# Mutating a helical minibinder against dihydropteridine reductase

Target, dihydropteridine reductase: MAATDAQKVIVYGGKGALGSACVQYFKAKHWWVASIDLSANEEANANVTVKMTESFTEQANQVTADVGDLLGEEKVDAIFCVAGGWAGGSAKAKTLFKNADLMWKQSVWTSTICSHLATKHLREGGLLTLAGAKAALGPTAGCIGYGMAKASVHQLCQSLSAPNSGLPPGSAAVAILPVTLDTPMNRKFMPDADVSCWTPLEYITELFYKWTTGESRPPSGTLMQLVTADGKTEATPML

Starting binder, 73 residues: MSEEFRAALDAETEKVKEKYDKYGPSPERLKILIEIAAKKFMKEHGLDPDNEDDYQEVFAQFSDRMHEWIDER

Backbone model:
Amino acid sequence: MAATDAQKVIVYGGKGALGSACVQYFKAKHWWVASIDLSANEEANANVTVKMTESFTEQANQVTADVGDLLGEEKVDAIFCVAGGWAGGSAKAKTLFKNADLMWKQSVWTSTICSHLATKHLREGGLLTLAGAKAALGPTAGCIGYGMAKASVHQLCQSLSAPNSGLPPGSAAVAILPVTLDTPMNRKFMPDADVSCWTPLEYITELFYKWTTGESRPPSGTLMQLVTADGKTEATPML
Amino acid sequence: MSEEFRAALDAETEKVKEKYDKYGPSPERLKILIEIAAKKFMKEHGLDPDNEDDYQEVFAQFSDRMHEWIDER
């Protein structure tokens, strides 16, 4: 099968810090890149704009249809779901419901849509990545909504690895579980922070490239912890 | 919780509020600000930031204070 004509990826969350880094990285490798986000990433070859709505089904159908219009029967080598966010709150917080709902939309809606897109547009042997969080491997008493959403993403990743999940033959679903990402905006606003424990965005974009091209790809269902200490990042599967 | 410990939490929270407002508030930056404040606070009060249970308790103290304040504005 000739995947050599134009190598293709979808970046769900292509306007975020990691998403824009993914778009830039793969464009520099001369890949075709589609960005899916609330607004267009003009560096991408194509864009699908997500409709802001309170209906998951409406949003999912709109994105699925627009991606279908964009790609037709074309397949991509990878789908990177890097959408997400953070909001805090314990069980006693006045903002518990609002923030839990927001975290669900930002991580669970996006990951679920990406898994459905993979059934239609991911190439056999292709890669779907999901955005988990190392913190959600344990209790997150101060950000319960975030922890529930990210743990749900971990469960989805594992479910997609099971037989008959609907993913194409030979494909893999892998979740990254970062702690803190090194972004230009965070450096600008926290110039005195010790960044030795922040994971470089380039580490992740290079990892996605290696996994997409078949080098050292972890087994489907892997929850890959990304921990940075003393300026060195280690990728360690959850055992 | 001792009155001194609670007052120290409140004082540190005021610093986090200042940083949150001054340099362009966002949820991701708030998370990082709380992480930094929690670790700094623990070191200053003889607590081990590597003790996960203690860290999560201190993080929750800052997180709830900050989110209540943000919600009331």
């Amino acid at each position: 099968m000739a995947a050599t004509d134009a190598q293709k990826v979808i970046v769900y969350g292509g306007k975020g810090a990691l998403g824009s880094a993914c778009v830039q990285y793969f464009k520099a490798k001369h890949w075709w890149v589609a960005s899916i986000d609330l607004s267009a990433n003009e560096e991408a070859n194509a864009n699908v704009t997500v409709k802001m709505t309170e209906s998951f089904t409406e949003q999912a159908n709109q994105v699925t249809a627009d991606v279908g219009d964009l790609l037709g029967e074309e397949k991509v080598d990878a789908i990177f779901c890097v959408a997400g966010g953070w909001a805090g709150g314990s069980a006693k917080a006045k903002t518990l419901f609002k923030n839990a709902d927001l975290m669900w939309k930002q991580s669970v809606w996006t990951s679920t849509i990406c898994s459905h897109l993979a059934t239609k547009h991911l190439r056999e042997g292709g890669l779907l990545t999901l955005a988990g969080a190392k913190a959600a491997l344990g209790p997150t008493a101060g950000c319960i909504g975030y922890g529930m959403a990210k743990a749900s993403v971990h469960q989805l990743c594992q479910s997609l690895s099971a037989p008959n999940s609907g993913l194409p033959p030979g494909s893999a679903a892998v979740a990254i579980l970062p702690v803190t990402l090194d972004t230009p905006m965070n450096r600008k606003f926290m110039p005195d922070a010790d960044v030795s424990c922040w994971t470089p965005l380039e580490y992740i974009t290079e990892l996605f490239y290696k996994w997409t091209t078949g080098e050292s790809r972890p087994p489907s269902g892997t929850l890959m912890q990304l921990v940075t200490a003393d300026g060195k990042t280690e990728a360690t599967p959850m055992l | 919780m001792s009155e001194e410990f609670r007052a120290a939490l409140d004082a540190e929270t005021e610093k986090v509020k200042e940083k949150y407002d001054k340099y362009g508030p966002s949820p991701e930056r708030l998370k990082i600000l709380i992480e930094i404040a929690a670790k700094k606070f623990m070191k200053e009060h003889g607590l081990d930031p590597d003790n996960e249970d203690d860290y999560q308790e201190v993080f929750a103290q800052f997180s709830d204070r900050m989110h209540e304040w943000i919600d009331e504005r």

The site is built largely from target loops. One runs through Trp86, Ala87, Gly88, Gly89 and Ser90, offering a large aromatic ring beside accessible backbone, and continues past Lys92 and Lys94 to a helix bearing Thr95 and Asn99. Another presents Ala141 and Gly142. A further patch combines polar Thr180 and Asn186 with hydrophobic Phe189 and Met190.

In the starting binder, helix 1 touches target Phe189 through Tyr23. Helix 2 lies against Trp86 and the Met190 patch, while helix 3 follows the glycine-containing loops and brings acidic side chains to the target's lysines.

Every structure and outcome here reflects a computed view of the interface, not a laboratory measurement. Each design adds a mutation to the reference, the best binder so far, and is compared with it.

## Design 1: p.His67Gln

Provided p.His67Gln is present, the binder's predicted hold on the target stays about the same. In helix 3, His67 rests against target Trp86 and Gly88 and hydrogen-bonds to the Gly88 backbone. Glutamine keeps only the Gly88 packing, but its amide finds a hydrogen bond to target Thr95. Binder Asp71 also bonds to Thr95, while binder Glu68 loses its salt bridge to target Lys94. The gains and losses plausibly cancel, and the starting binder remains the reference.

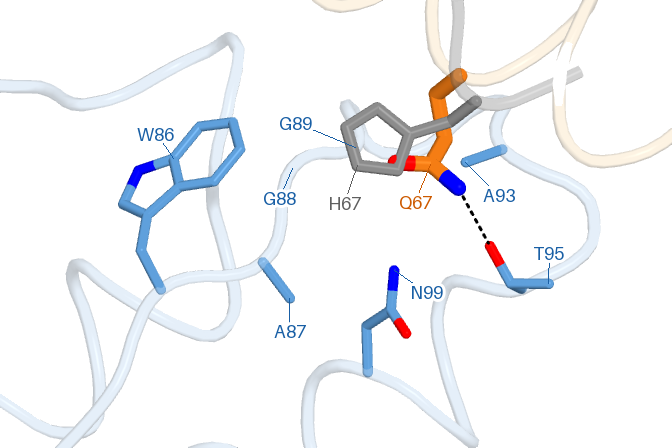
The p.His67Gln site near target Trp86, Gly88 and Thr95, with the old side chain in gray, the new one in orange and target residues in blue. Each close-up shows one of several predicted models, with close polar atoms joined by dashes; only those that persist from model to model count as bonds in the text.

## Design 2: p.Ser63Tyr

Taken on its own, p.Ser63Tyr appears to strongly disfavor binding in the prediction. Ser63, in helix 3, sits against target Gly142 and hydrogen-bonds to the backbones of Gly89 and Gly142. Glycines let a helix approach closely, so there is probably little room for a tyrosine ring. The variant cannot be placed reliably on the target, which leaves crowding as an inference. Serine stays.

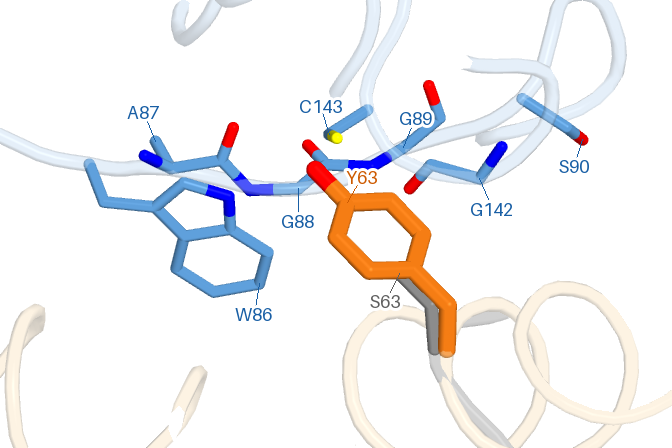
The p.Ser63Tyr variant laid onto the earlier design's pose, with target Trp86, Gly89 and Gly142.

## Design 3: p.Glu72His

The mutation p.Glu72His is expected to weaken binding. Glu72, near the end of helix 3, forms a salt bridge with target Lys94. Histidine is mostly uncharged at neutral pH and would poorly replace that attraction. Lost charge pairing is a reasonable explanation, although no dependable pose confirms it. The mutation is dropped.

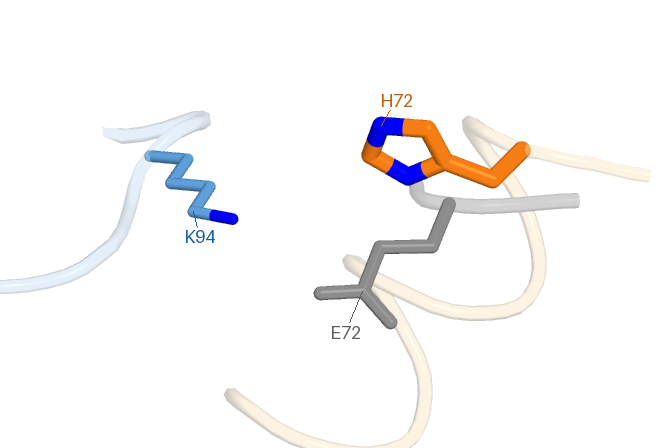
The p.Glu72His site beside target Lys94.

## Design 4: p.Pro27Met

Once p.Pro27Met is made, the binder is predicted to grip about as tightly as the reference does. Pro27, in helix 2, only grazes target Trp86, and the longer methionine does no more. New packing appears elsewhere, with binder Arg29, Ile34 and His67 meeting target Asn186, Trp86 and Ala87 respectively, but it brings no clear benefit. Proline is retained.

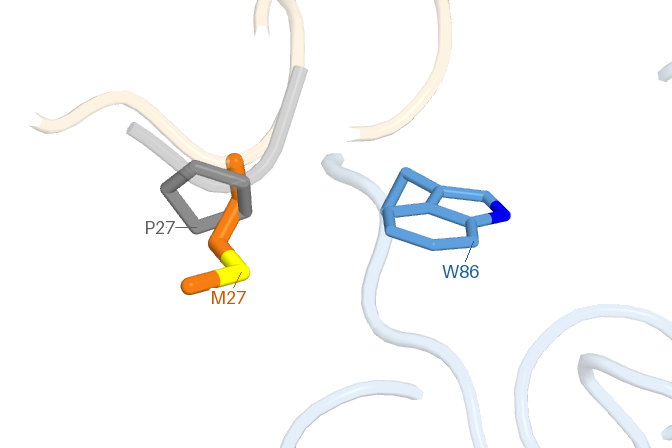
The p.Pro27Met site beside target Trp86.

## Design 5: p.Glu28Lys

If p.Glu28Lys is applied, predicted binding goes down. Glu28, in helix 2, makes only glancing contact with target Thr183 and Asn186, and the variant's placement is uncertain, so the contacts do not explain the loss. Reversing the charge may upset longer-range electrostatics. The reference keeps its glutamate.

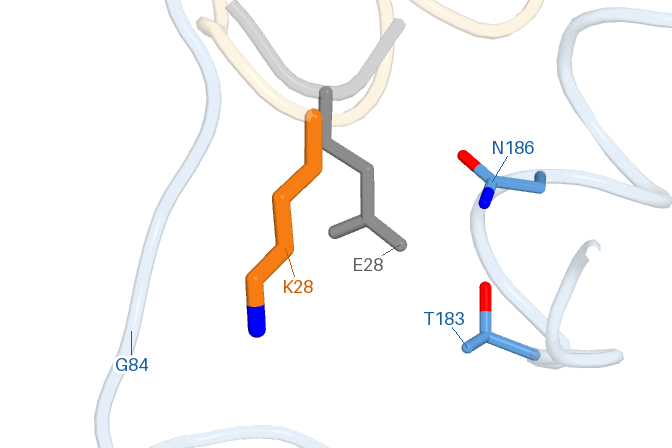
The p.Glu28Lys site with target Gly84, Thr183 and Asn186.

## Design 6: p.Lys31Ser

With p.Lys31Ser in place, the binder is predicted to underperform the reference. Lys31, in helix 2, lies against target Trp86 and hydrogen-bonds to the Val179 backbone. Lysine has a long hydrocarbon stem beneath its charge, well suited to covering an aromatic ring. Serine is probably too short for either contact, though the model settles on no trustworthy arrangement. It is not adopted.

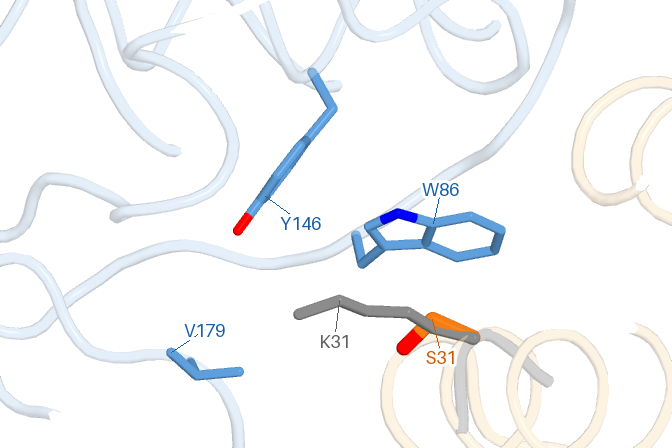
The p.Lys31Ser site with target Trp86, Tyr146 and Val179.

## Design 7: p.Leu33Phe

When p.Leu33Phe is present, the binder's hold is expected to loosen. Leu33, in helix 2, makes hydrophobic contact with target Met190. Phenylalanine is also hydrophobic, but its larger, flat ring may fit poorly where the branched leucine sits. Without a reliable pose, that remains a guess about shape. Leucine stays.

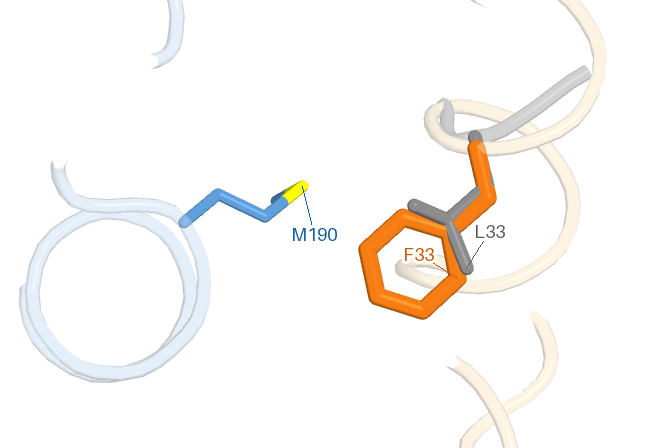
The p.Leu33Phe site beside target Met190.

## Design 8: p.Ser63Gln

By itself, p.Ser63Gln is predicted to disfavor binding heavily. Glutamine can form hydrogen bonds, but its polar group lies much farther from the helix than the serine hydroxyl does. It would likely overshoot the backbones of target Gly89 and Gly142, where Ser63 bonds. No convincing bound arrangement emerges, and the reference is unchanged.

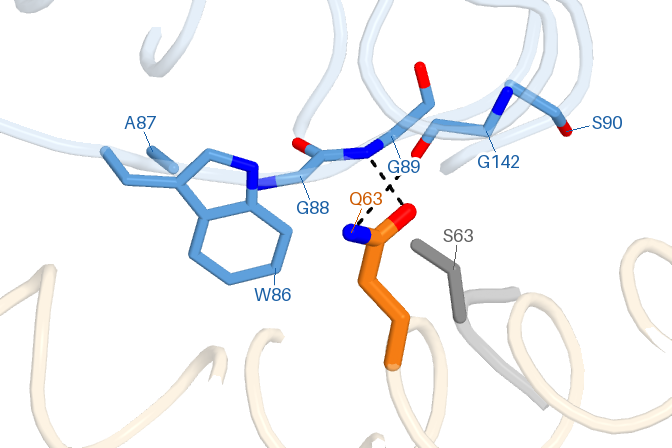
The p.Ser63Gln site with target Gly89, Ser90 and Gly142.

## Design 9: p.Asp21Glu

The mutation p.Asp21Glu is expected to leave binding as it is. Neither acid makes lasting contact with the target from this helix 1 position, and the charge is conserved. Binder Tyr23, Ile34 and His67 pick up packing against target Met190, Trp86 and Ala87 respectively, without a clear advantage. The mutation is not carried forward.

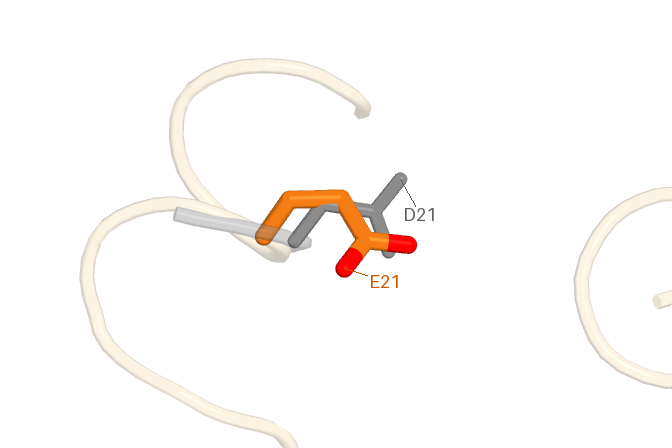
The p.Asp21Glu site, with no target residue close enough to be drawn.

## Design 10: p.Ser63Leu

Once p.Ser63Leu is made, the modelled grip is far looser than that of the reference. Leucine adds bulk, and its side chain cannot hydrogen-bond to target Gly89 or Gly142. The pose is again unresolved. Since aromatic, polar and aliphatic replacements all fare badly here, their shared larger size is the likeliest cause. Serine is kept.

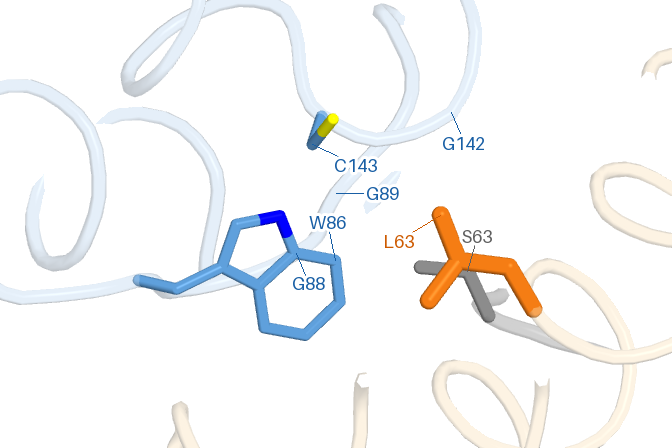
The p.Ser63Leu site with target Gly89, Gly142 and Cys143.

## Design 11: p.Ala60Val

If p.Ala60Val is applied, predicted binding goes up. Ala60 lies about a turn from Ser63 in helix 3 and scarcely reaches target Ala141 and Gly142. Valine packs against both, suggesting that its extra methyl groups fill spare room.

The neighbors adjust too. Binder Pro27 meets target Trp86, binder Asp64 trades its bond to the target Ser90 backbone for a salt bridge with Lys92, and binder His67 leaves Trp86 and gains contact with Gly89. Ser63 loses its bond to target Gly89 but keeps the one to Gly142. This design becomes the reference.

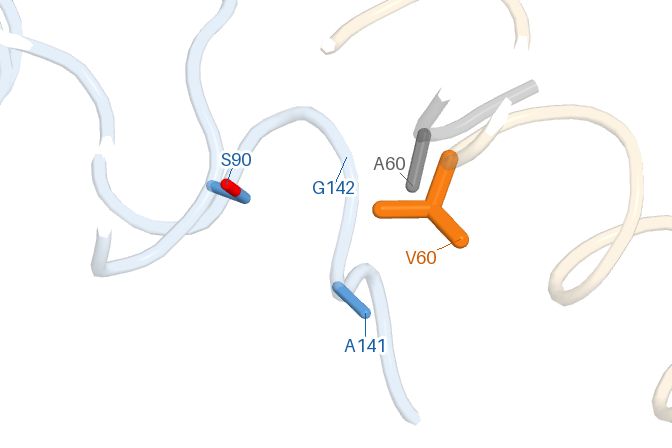
The p.Ala60Val site with target Ser90, Ala141 and Gly142.

## Design 12: p.Lys31Met

With p.Lys31Met in place, the binder is predicted to outperform the reference. Methionine gives up lysine's hydrogen bond to target Val179, but keeps the Trp86 contact and extends across Ala87 and Gly88. Read alongside the serine result, this suggests that position 31 benefits from a long nonpolar surface and can do without the charge.

Nearby, binder Glu28 now rests on target Trp86 and forms a backbone-to-backbone hydrogen bond with it, while binder Pro27 moves from Trp86 to Ala87. Binder Leu30 and Ile32 lose contact with target Trp86 and Thr180 respectively. The new reference carries both Val60 and Met31.

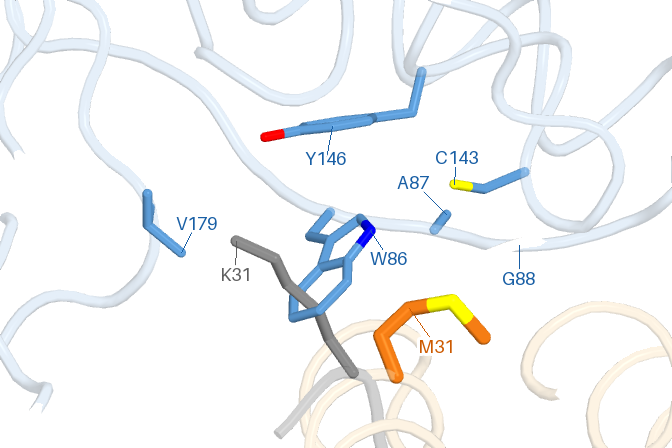
The p.Lys31Met site with target Trp86, Ala87, Gly88 and Val179.

## Design 13: p.Val60Thr

With p.Val60Thr present, the binder's predicted hold is essentially unchanged. Threonine has nearly valine's shape and preserves the packing against target Ala141 and Gly142, adding a hydrogen bond to the Gly142 backbone. That bond may only repay the cost of stripping water from the hydroxyl. Valine remains in the reference.

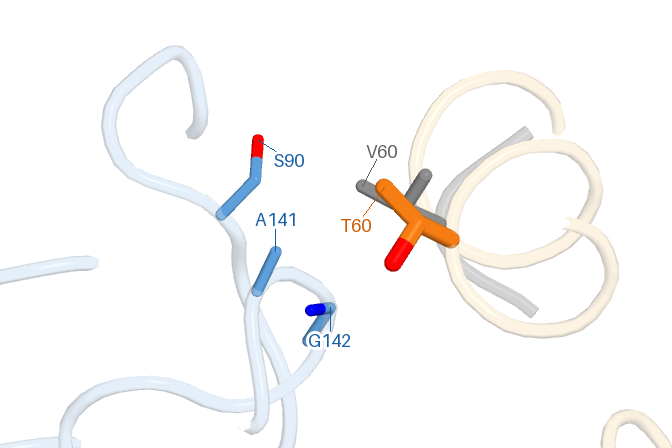
The p.Val60Thr site with target Ser90, Ala141 and Gly142.

## Design 14: p.His67Gln

Added to the current reference, p.His67Gln appears to strongly disfavor computed binding. Here His67 lies against target Gly88 and Ala93. Glutamine keeps Gly88, loses Ala93 and hydrogen-bonds to target Asn99, and the binder shifts on the target.

Several helix 2 contacts revert to their state before p.Lys31Met. Binder Glu28 loses its packing and backbone bond with target Trp86, Pro27 and Leu30 return to that ring, and Ile32 returns to target Thr180. The same mutation is neutral in the starting binder, so histidine may matter specifically for the newer pose: tolerance in one background need not transfer to another. His67 stays.

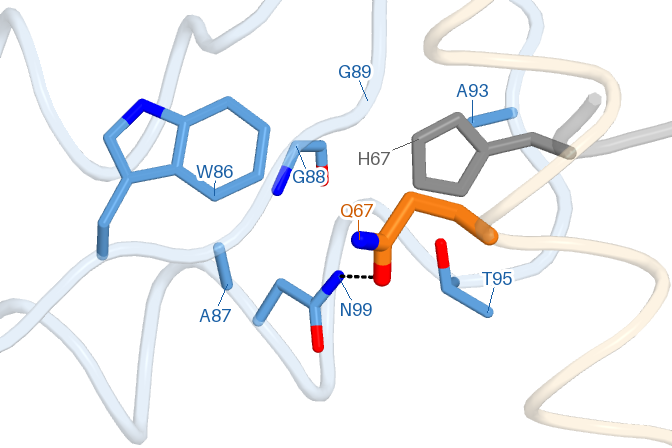
The p.His67Gln site with target Gly88, Ala93 and Asn99.

## Design 15: p.Asp71Ala

The mutation p.Asp71Ala is expected to weaken binding greatly. In the reference, Asp71 of helix 3 leans on target Lys94 and hydrogen-bonds to its backbone. Alanine loses these interactions and merely brushes target Thr95. The binder shifts, and helix 2 shows the same reversion as in design 14. This suggests that anchoring the end of helix 3 helps position helix 2 as well. Aspartate is retained.

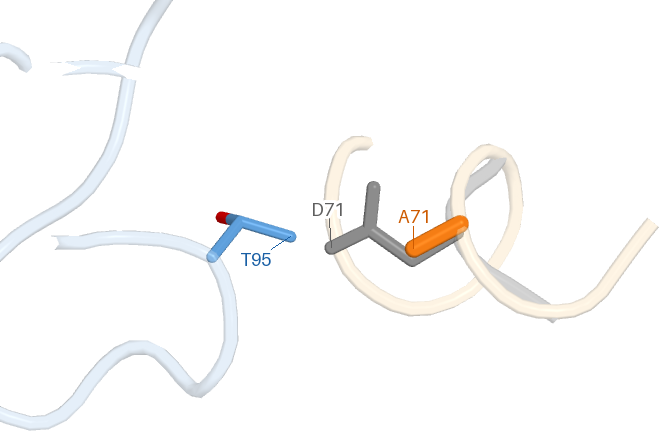
The p.Asp71Ala site near target Thr95, with the old binder laid onto the new pose.

## Design 16: p.Lys22Glu

Once p.Lys22Glu is made, the predicted grip is about as tight as that of the reference. Neither residue at this helix 1 position stays in touch with the target, which probably explains why even a charge reversal is tolerated. The reference is unchanged.

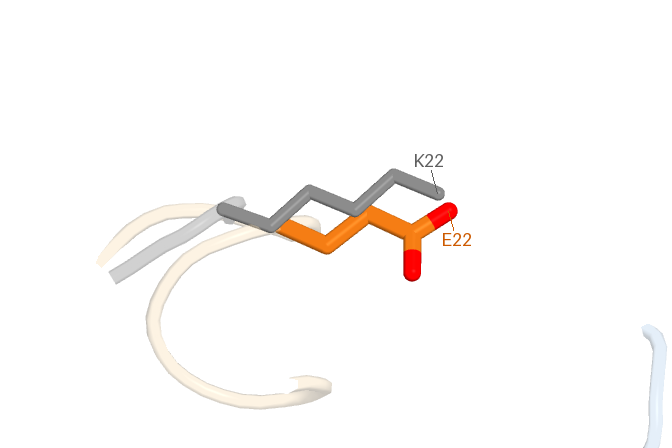
The p.Lys22Glu site, with no target residue near enough to be drawn.

## The final design: p.Lys31Met and p.Ala60Val

The best binder overall is design 12, which carries p.Lys31Met and p.Ala60Val. It is predicted to bind far better than the starting binder, and its interface is modelled with confidence.

Final sequence: MSEEFRAALDAETEKVKEKYDKYGPSPERLMILIEIAAKKFMKEHGLDPDNEDDYQEVFVQFSDRMHEWIDER

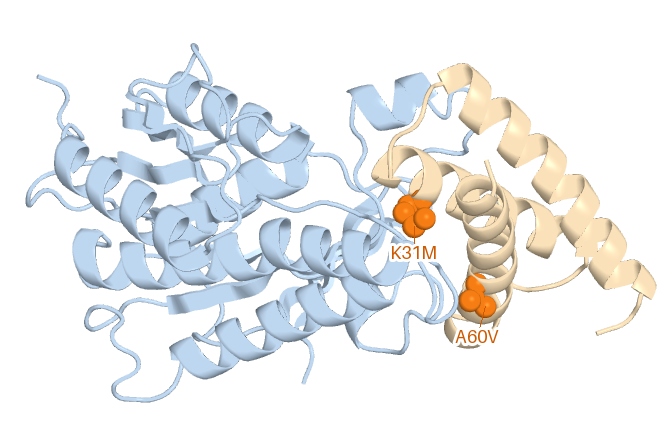
The whole final complex, with the target in pale blue, the binder in pale orange and the side chains changed by p.Lys31Met and p.Ala60Val as orange spheres.

## What this target wants from a binder

The predictions favor nonpolar cover for the target's Trp86 loop, supplied by binder Met31, Ile32 and Phe59, alongside a backbone hydrogen bond from Glu28. At position 31, long and uncharged methionine fares best of the residues tried. Against target Ala141 and Gly142, they favor a modest branched side chain, valine or threonine, at binder position 60 and a small serine at 63.

Farther along helix 3, the final pose appears to depend on His67 and Asp71, while Asp64 engages target Ser90 and Lys92. Binder Tyr23 and Arg29 cover target Phe189, Ile32 and Ile36 meet target Met190, and Glu35 bonds to target Thr180.

Above all, the predictions argue against enlarging binder Ser63 and, in the final pose, against glutamine at 67 or alanine at 71. In the starting binder they also disfavor lysine at 28, serine at 31, phenylalanine at 33 and histidine at 72. The mutations tried at positions 21 and 22, away from the target, offer no predicted gain.